Client: A phenylalanine stands out among the aliphatic and acidic side chains of a mostly helical site on my target, a DUF1292 domain-containing protein from Eubacteriales. My binder is a 76-residue minibinder.

Target sequence: MLEIKTSSGFEIEINEQVLDNMELIDALSELEDNEFAISKVTLLVLGKEGKKRLYDHLRREDGTVPVQKVADEIGEIFTSQTGEAGKN

Starting binder: NEAAAEAASNTLAGRALMIAAMGLFQIAPLLKSISFTEKVIKMAERKLKEGKLSKKQRKLFKKGVKELKALLKELQ

Co-folded model of the target and the binder:
């Protein structure tokens, strides 16, 4: 289990096994050419509950979830992984 | 041209490209596949050649390519 905390204060535990998933590889490949695949990547990395928690964390008072803030958080999650891995 | 690249990198499409690259760079060492690693390197080098990446994006892509080329050497 990886414990991740983003700069916005979002916290989640991620099972490393989610990275060994062909559907995530497919979604990341799609994301290269289709930014709307960010929704699939979010679900595959965080799971259904994790995705809901992230959306609730970022939700505005009017009930909308800002798309670019979701992308920023997912980017931090991958960057945090890379930075922590560099400690070895 | 650098200002235009930086502005493009701040769009959703620019962020999506960064997430795709970072995700693929992290997955390749887990799979330890020569074919997959070569494919990710080729994608990253194509993007570097297109000349549309911001300075931050180029730094990340170059670092990822370097790390994956080292991995490829170990796998061979």
């Amino acid at each position: 289990m990886l414990e991740i905390k983003t700069s916005s204060g979002f916290e989640i535990e991620i099972n490393e096994q989610v990275l060994d998933n062909m559907e995530l590889i497919d979604a990341l490949s799609e994301l290269e050419d289709n930014e709307f695949a960010i929704s699939k990547v979010t679900l595959l990395v965080l799971g259904k509950e994790g995705k809901k928690r992230l959306y609730d964390h970022l939700r505005r008072e009017d009930g909308t979830v800002p798309v670019q803030k979701v992308a920023d958080e997912i980017g931090e999650i991958f960057t945090s992984q890379t930075g922590e891995a560099g400690k070895n | 041209n650098e200002a235009a690249a930086e502005a493009a990198s701040n769009t959703l499409a620019g962020r999506a490209l960064m997430i795709a690259a970072m995700g693929l760079f992290q997955i390749a060492p887990l799979l330890k596949s020569i074919s997959f690693t070569e494919k990710v390197i080729k994608m990253a080098e194509r993007k570097l050649k297109e000349g549309k990446l911001s300075k931050k994006q180029r730094k990340l892509f170059k670092k990822g390519v370097k790390e994956l080329k080292a991995l490829l050497k170990e796998l061979q």

Consultant: That is the target's F78. All structures here are computed, so every effect on binding is an estimate that no experiment has checked. The starting binder has no reliable placement on the target, and it is our first incumbent, the best design so far.

Client: What do A16R and G23I do in the binder's second helix?

Consultant: They are expected to hurt. Both replace small residues with bulky ones, but neither design settles into a dependable pose, so contacts cannot explain the result.

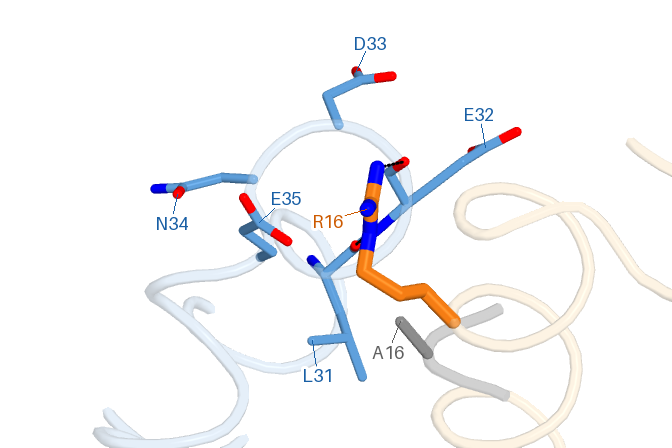
Binder mutation A16R near target L31, E32 and E35, with the old side chain gray, the new one orange and target residues blue. Here and below, any dashes link polar atoms that lie close in one sampled model; the text follows the consensus of the predictions, so the two can differ.

Client: And L31V, in the same helix?

Consultant: The modelled interaction is essentially unchanged. Placement stays uncertain with the shorter side chain, and the incumbent remains.

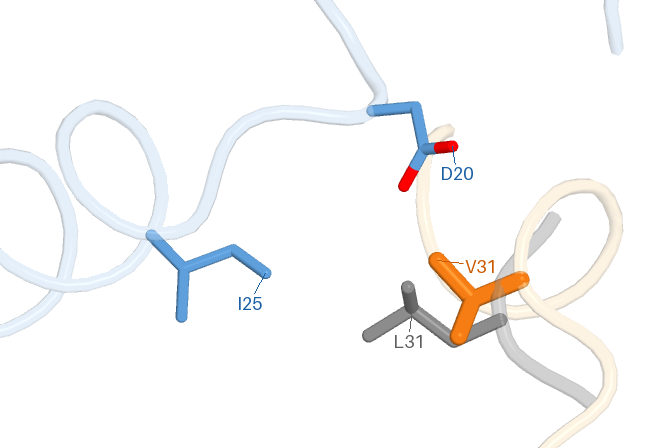
Binder L31V with target D20 and I25.

Client: What about L24R with P29Y, also in helix 2?

Consultant: The modelled interaction gets much stronger, making this variant the incumbent. The binder now has a defined pose, with R24 forming a salt bridge to target E32 and a hydrogen bond to target S29. Y29 makes no lasting contact, though removing proline may steady the helix. Either mutation could be responsible.

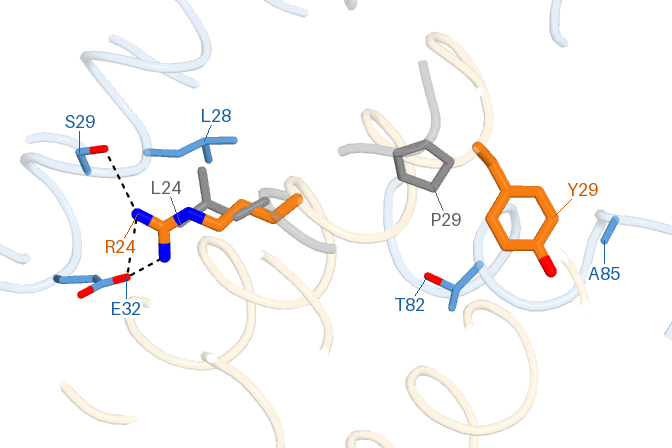
Binder L24R and P29Y with target S29, E32, T82 and A85.

Client: How do N10T in helix 1 and E67D in helix 4 fare?

Consultant: This pair is expected to hurt. Binder position 10 only grazes target Q68 either way, and position 67 has no stable contact. Binder M22 loses its packing on target F78, perhaps through an indirect shift.

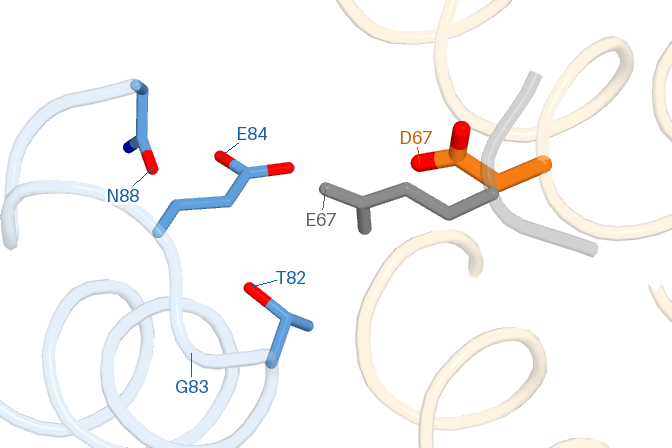
Binder E67D with target T82, G83 and E84.

Client: Suppose helix 2 takes A13L and A20P?

Consultant: The modelled interaction gets far weaker, and the pose becomes unreliable. Binder A13 had brushed target E35, while A20 lay just against target L28, L31 and E32. Proline may disrupt the helix, but the leucine could contribute too.

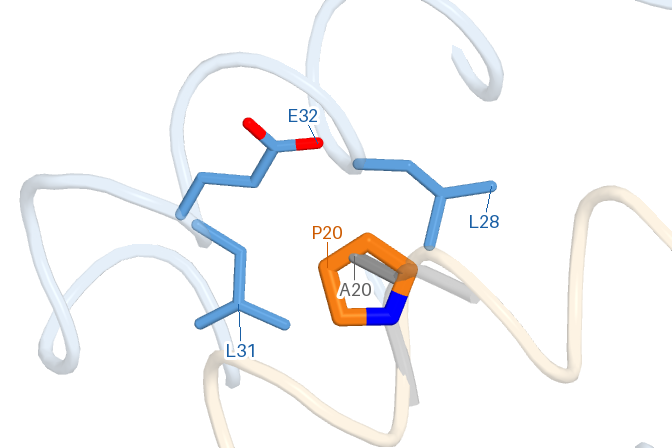
Binder A20P with target L28, L31 and E32.

Client: And A13Y alone?

Consultant: It is expected to hurt. The ring skims target E32 as well as E35, yet gains no real packing. These faint contacts do not explain the decline.

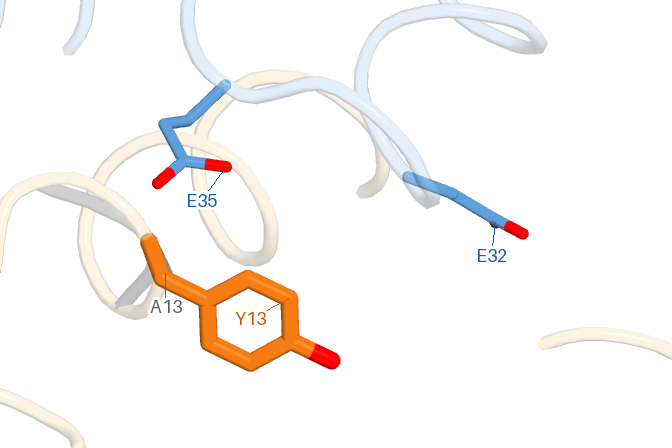
Binder A13Y with target E32 and E35.

Client: What happens with R24Y and Y29W?

Consultant: The modelled interaction gets weaker. Binder Y24 rests on target L28 and hydrogen-bonds to E32 and the S29 backbone, but the salt bridge is gone. W29, like the tyrosine before it, holds no steady contact. Losing the charge is a plausible cause, though the pair leaves that open.

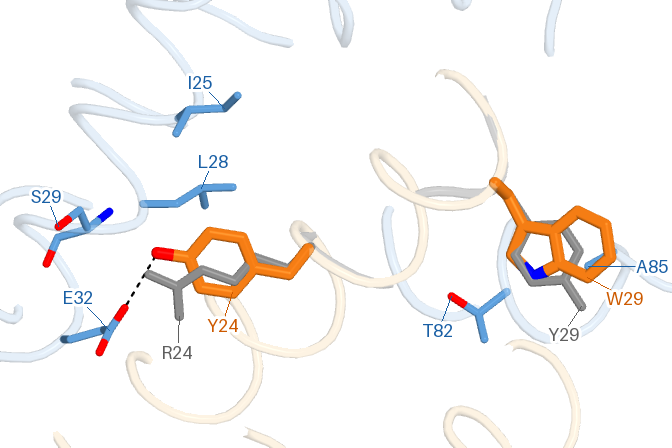
Binder R24Y and Y29W with target L28, S29, E32 and T82.

Client: How about L30K, further along helix 2?

Consultant: That is expected to help, and the variant becomes the incumbent. Lysine lies against target E16, L19 and D20 as leucine did, and binder I27 gains packing on target L19. Its carbon chain can preserve the packing while its charge probably suits the acidic neighbors, although no salt bridge appears.

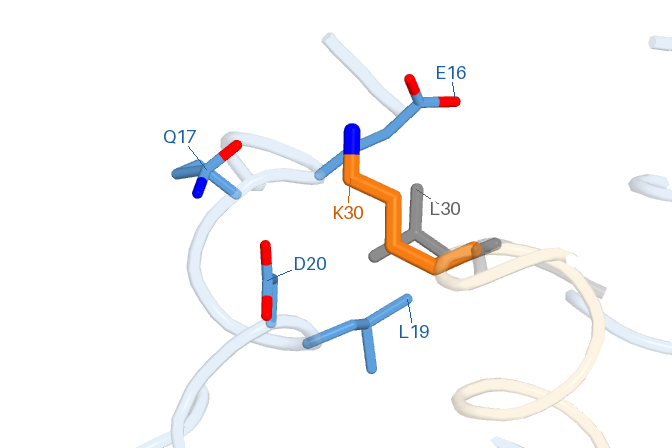
Binder L30K with target E16, L19 and D20.

Client: What of A20T in helix 2 with E67G in helix 4?

Consultant: The modelled interaction gets stronger, so both mutations carry forward. Binder T20 touches target L28, L31 and E32 as lightly as alanine did, and G67 gives up a faint contact with target T82. Removing a negative charge might suit this acidic target, but the contacts offer no clear explanation or way to divide the credit.

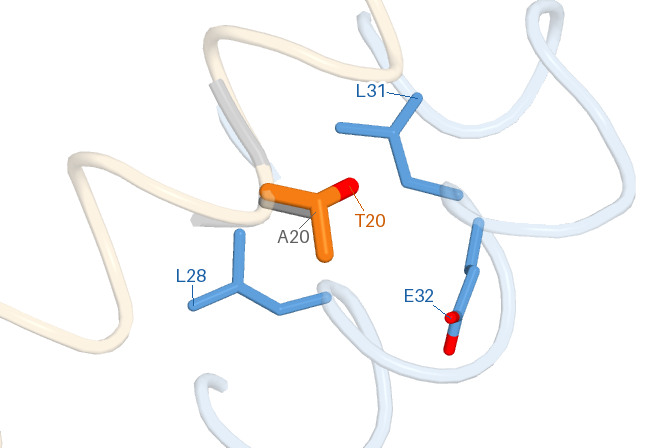
Binder A20T with target L28, L31 and E32.

Client: And L12N with K30R, both in helix 2?

Consultant: Together they are expected to hurt. Binder L12 packed against target E35 and V67, whereas asparagine keeps only E35, and binder R15 loses its hydrogen bond to target Q68. R30 trades packing on target D20 for E16, keeps L19 and hydrogen-bonds to Q17. Binder T20 gains a hydrogen bond to the target L28 backbone, yet the incumbent stays.

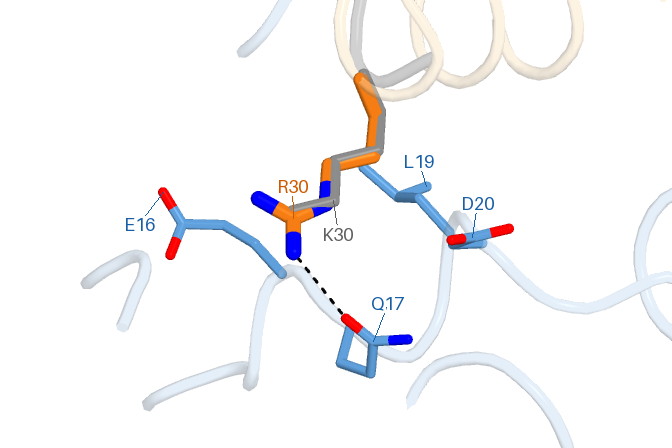
Binder K30R with target E16, Q17, L19 and D20.

Client: What does L12H do alongside A13Y?

Consultant: The modelled interaction gets much weaker. Binder H12 keeps target E35 but exchanges V67 for Q68, and Y13 only grazes E35. Binder T20 again bonds to the target L28 backbone. A13Y was unfavorable alone in an earlier incumbent, so both mutations may contribute.

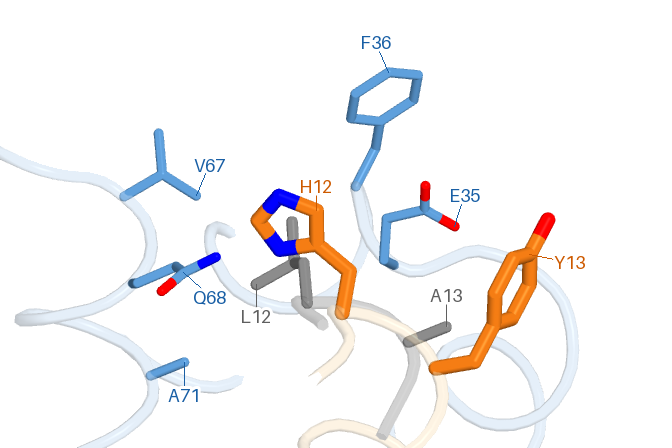
Binder L12H and A13Y with target E35, V67 and Q68.

Client: Where do R15E and L31F, in that same helix, leave us?

Consultant: They are expected to hurt badly, and no dependable pose survives. Binder R15 had packed along target Q68, A71 and D72, with a hydrogen bond to Q68 and a salt bridge to D72. Glutamate would probably repel that aspartate. Binder L31 had rested on target D20, however, and the bulkier ring may share the blame.

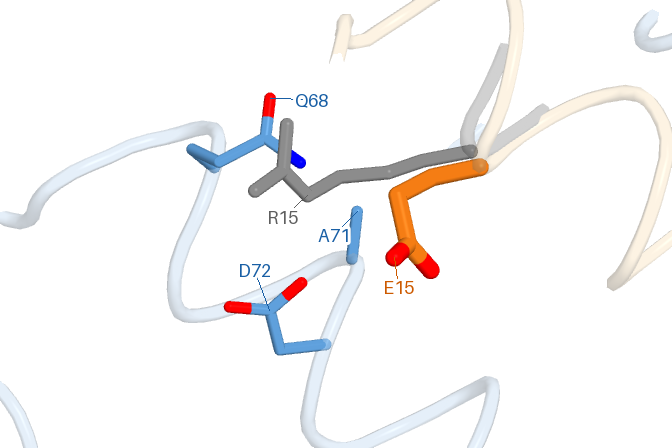
Binder R15E with target Q68, A71 and D72.

Client: What about L12N by itself?

Consultant: The modelled interaction gets weaker. Packing on target V67 and binder R15's hydrogen bond to target Q68 disappear again, while binder T20 gains its bond to the target L28 backbone. A polar amide seems a poor replacement for leucine beside valine. This mutation could account for the earlier decline without K30R.

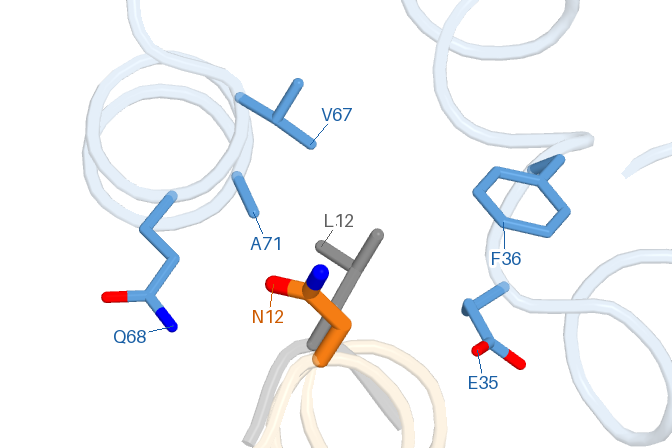
Binder L12N with target E35, V67 and Q68.

Client: And R24H?

Consultant: It is expected to hurt. Histidine packs on target L28, and binder T20 settles against target E32, but the salt bridge to E32 is lost. Taken with the tyrosine variant, this suggests that a long, positive side chain serves better here than a ring.

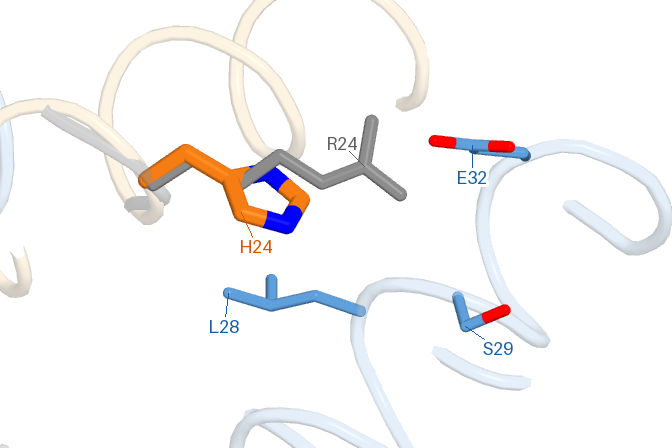
Binder R24H with target L28, S29 and E32.

Client: How does K47H in helix 3 compare?

Consultant: It is expected to make little difference, and the incumbent stays. The binder's lysine only brushed target E32 and histidine has no persistent contact, so the position looks peripheral.

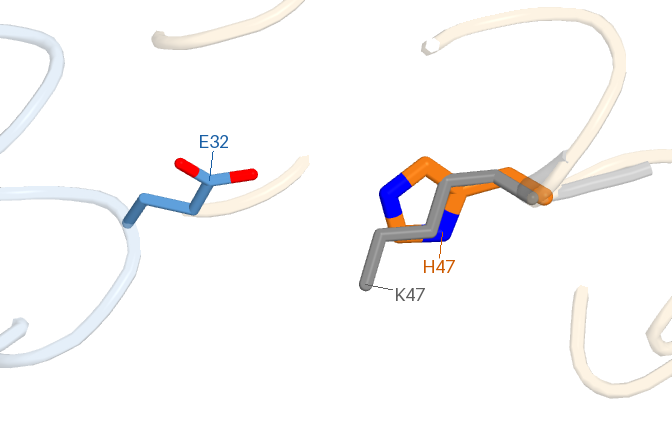
Binder K47H with target E32.

Client: What about L12I in helix 2 with G67M in helix 4?

Consultant: The modelled interaction gets weaker. Binder I12 keeps target E35 and V67 and adds Q68. Binder M67 gains packing on target T82 and A85, Y29 reaches A85, and T20 bonds to the target L28 backbone. However, binder R15 and Q26 lose their hydrogen bonds to target Q68 and the F78 backbone, respectively, and binder K30 leaves target D20. The new packing may shift the binder away from those partners, though neither mutation is isolated.

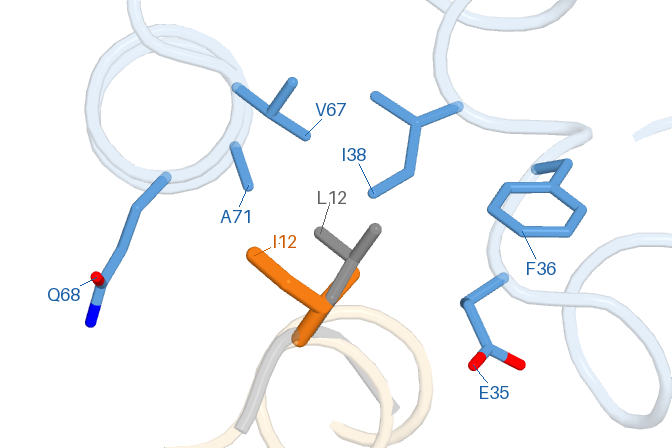
Binder L12I with target E35, V67 and Q68.

Client: Which design is best overall?

Consultant: The one carrying A20T, L24R, P29Y, L30K and E67G. It has a confidently modelled interface and is predicted to bind far better than the start.

Final binder: NEAAAEAASNTLAGRALMITAMGRFQIAYKLKSISFTEKVIKMAERKLKEGKLSKKQRKLFKKGVKGLKALLKELQ

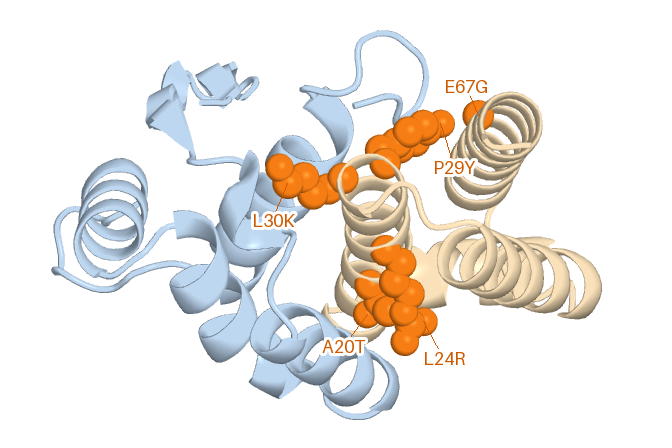
The whole final complex, with the target pale blue, the binder pale orange and side chains that differ from the start as orange spheres.

Client: So what does this target want from a binder?

Consultant: The predictions favor a helix with a hydrophobic center and positive charges facing the target's acids. Binder I19 packs on target L31, I38, A71, I74 and F78. Binder M22 and Q26 also meet F78, with Q26 bonding to its backbone, and binder I27 covers target L19, L24 and I25. Those roles rest on contacts alone, since none of these positions is varied. Binder A16 against target L31 and E35, L31 against target D20, and K63 against target A85 complete the packing.

Among the varied positions, the predictions favor leucine at binder 12 against target V67, arginine at 24 for target E32, and lysine at 30 beside target L19 and D20. Arginine at 15, paired with target D72, also looks worth keeping. They disfavor polar replacements at 12, rings at 24 and bulk at 13. Proline at 20 and an acid at 15 look risky, though each appears only in a pair. Added packing is not expected to pay when it displaces existing salt bridges or hydrogen bonds.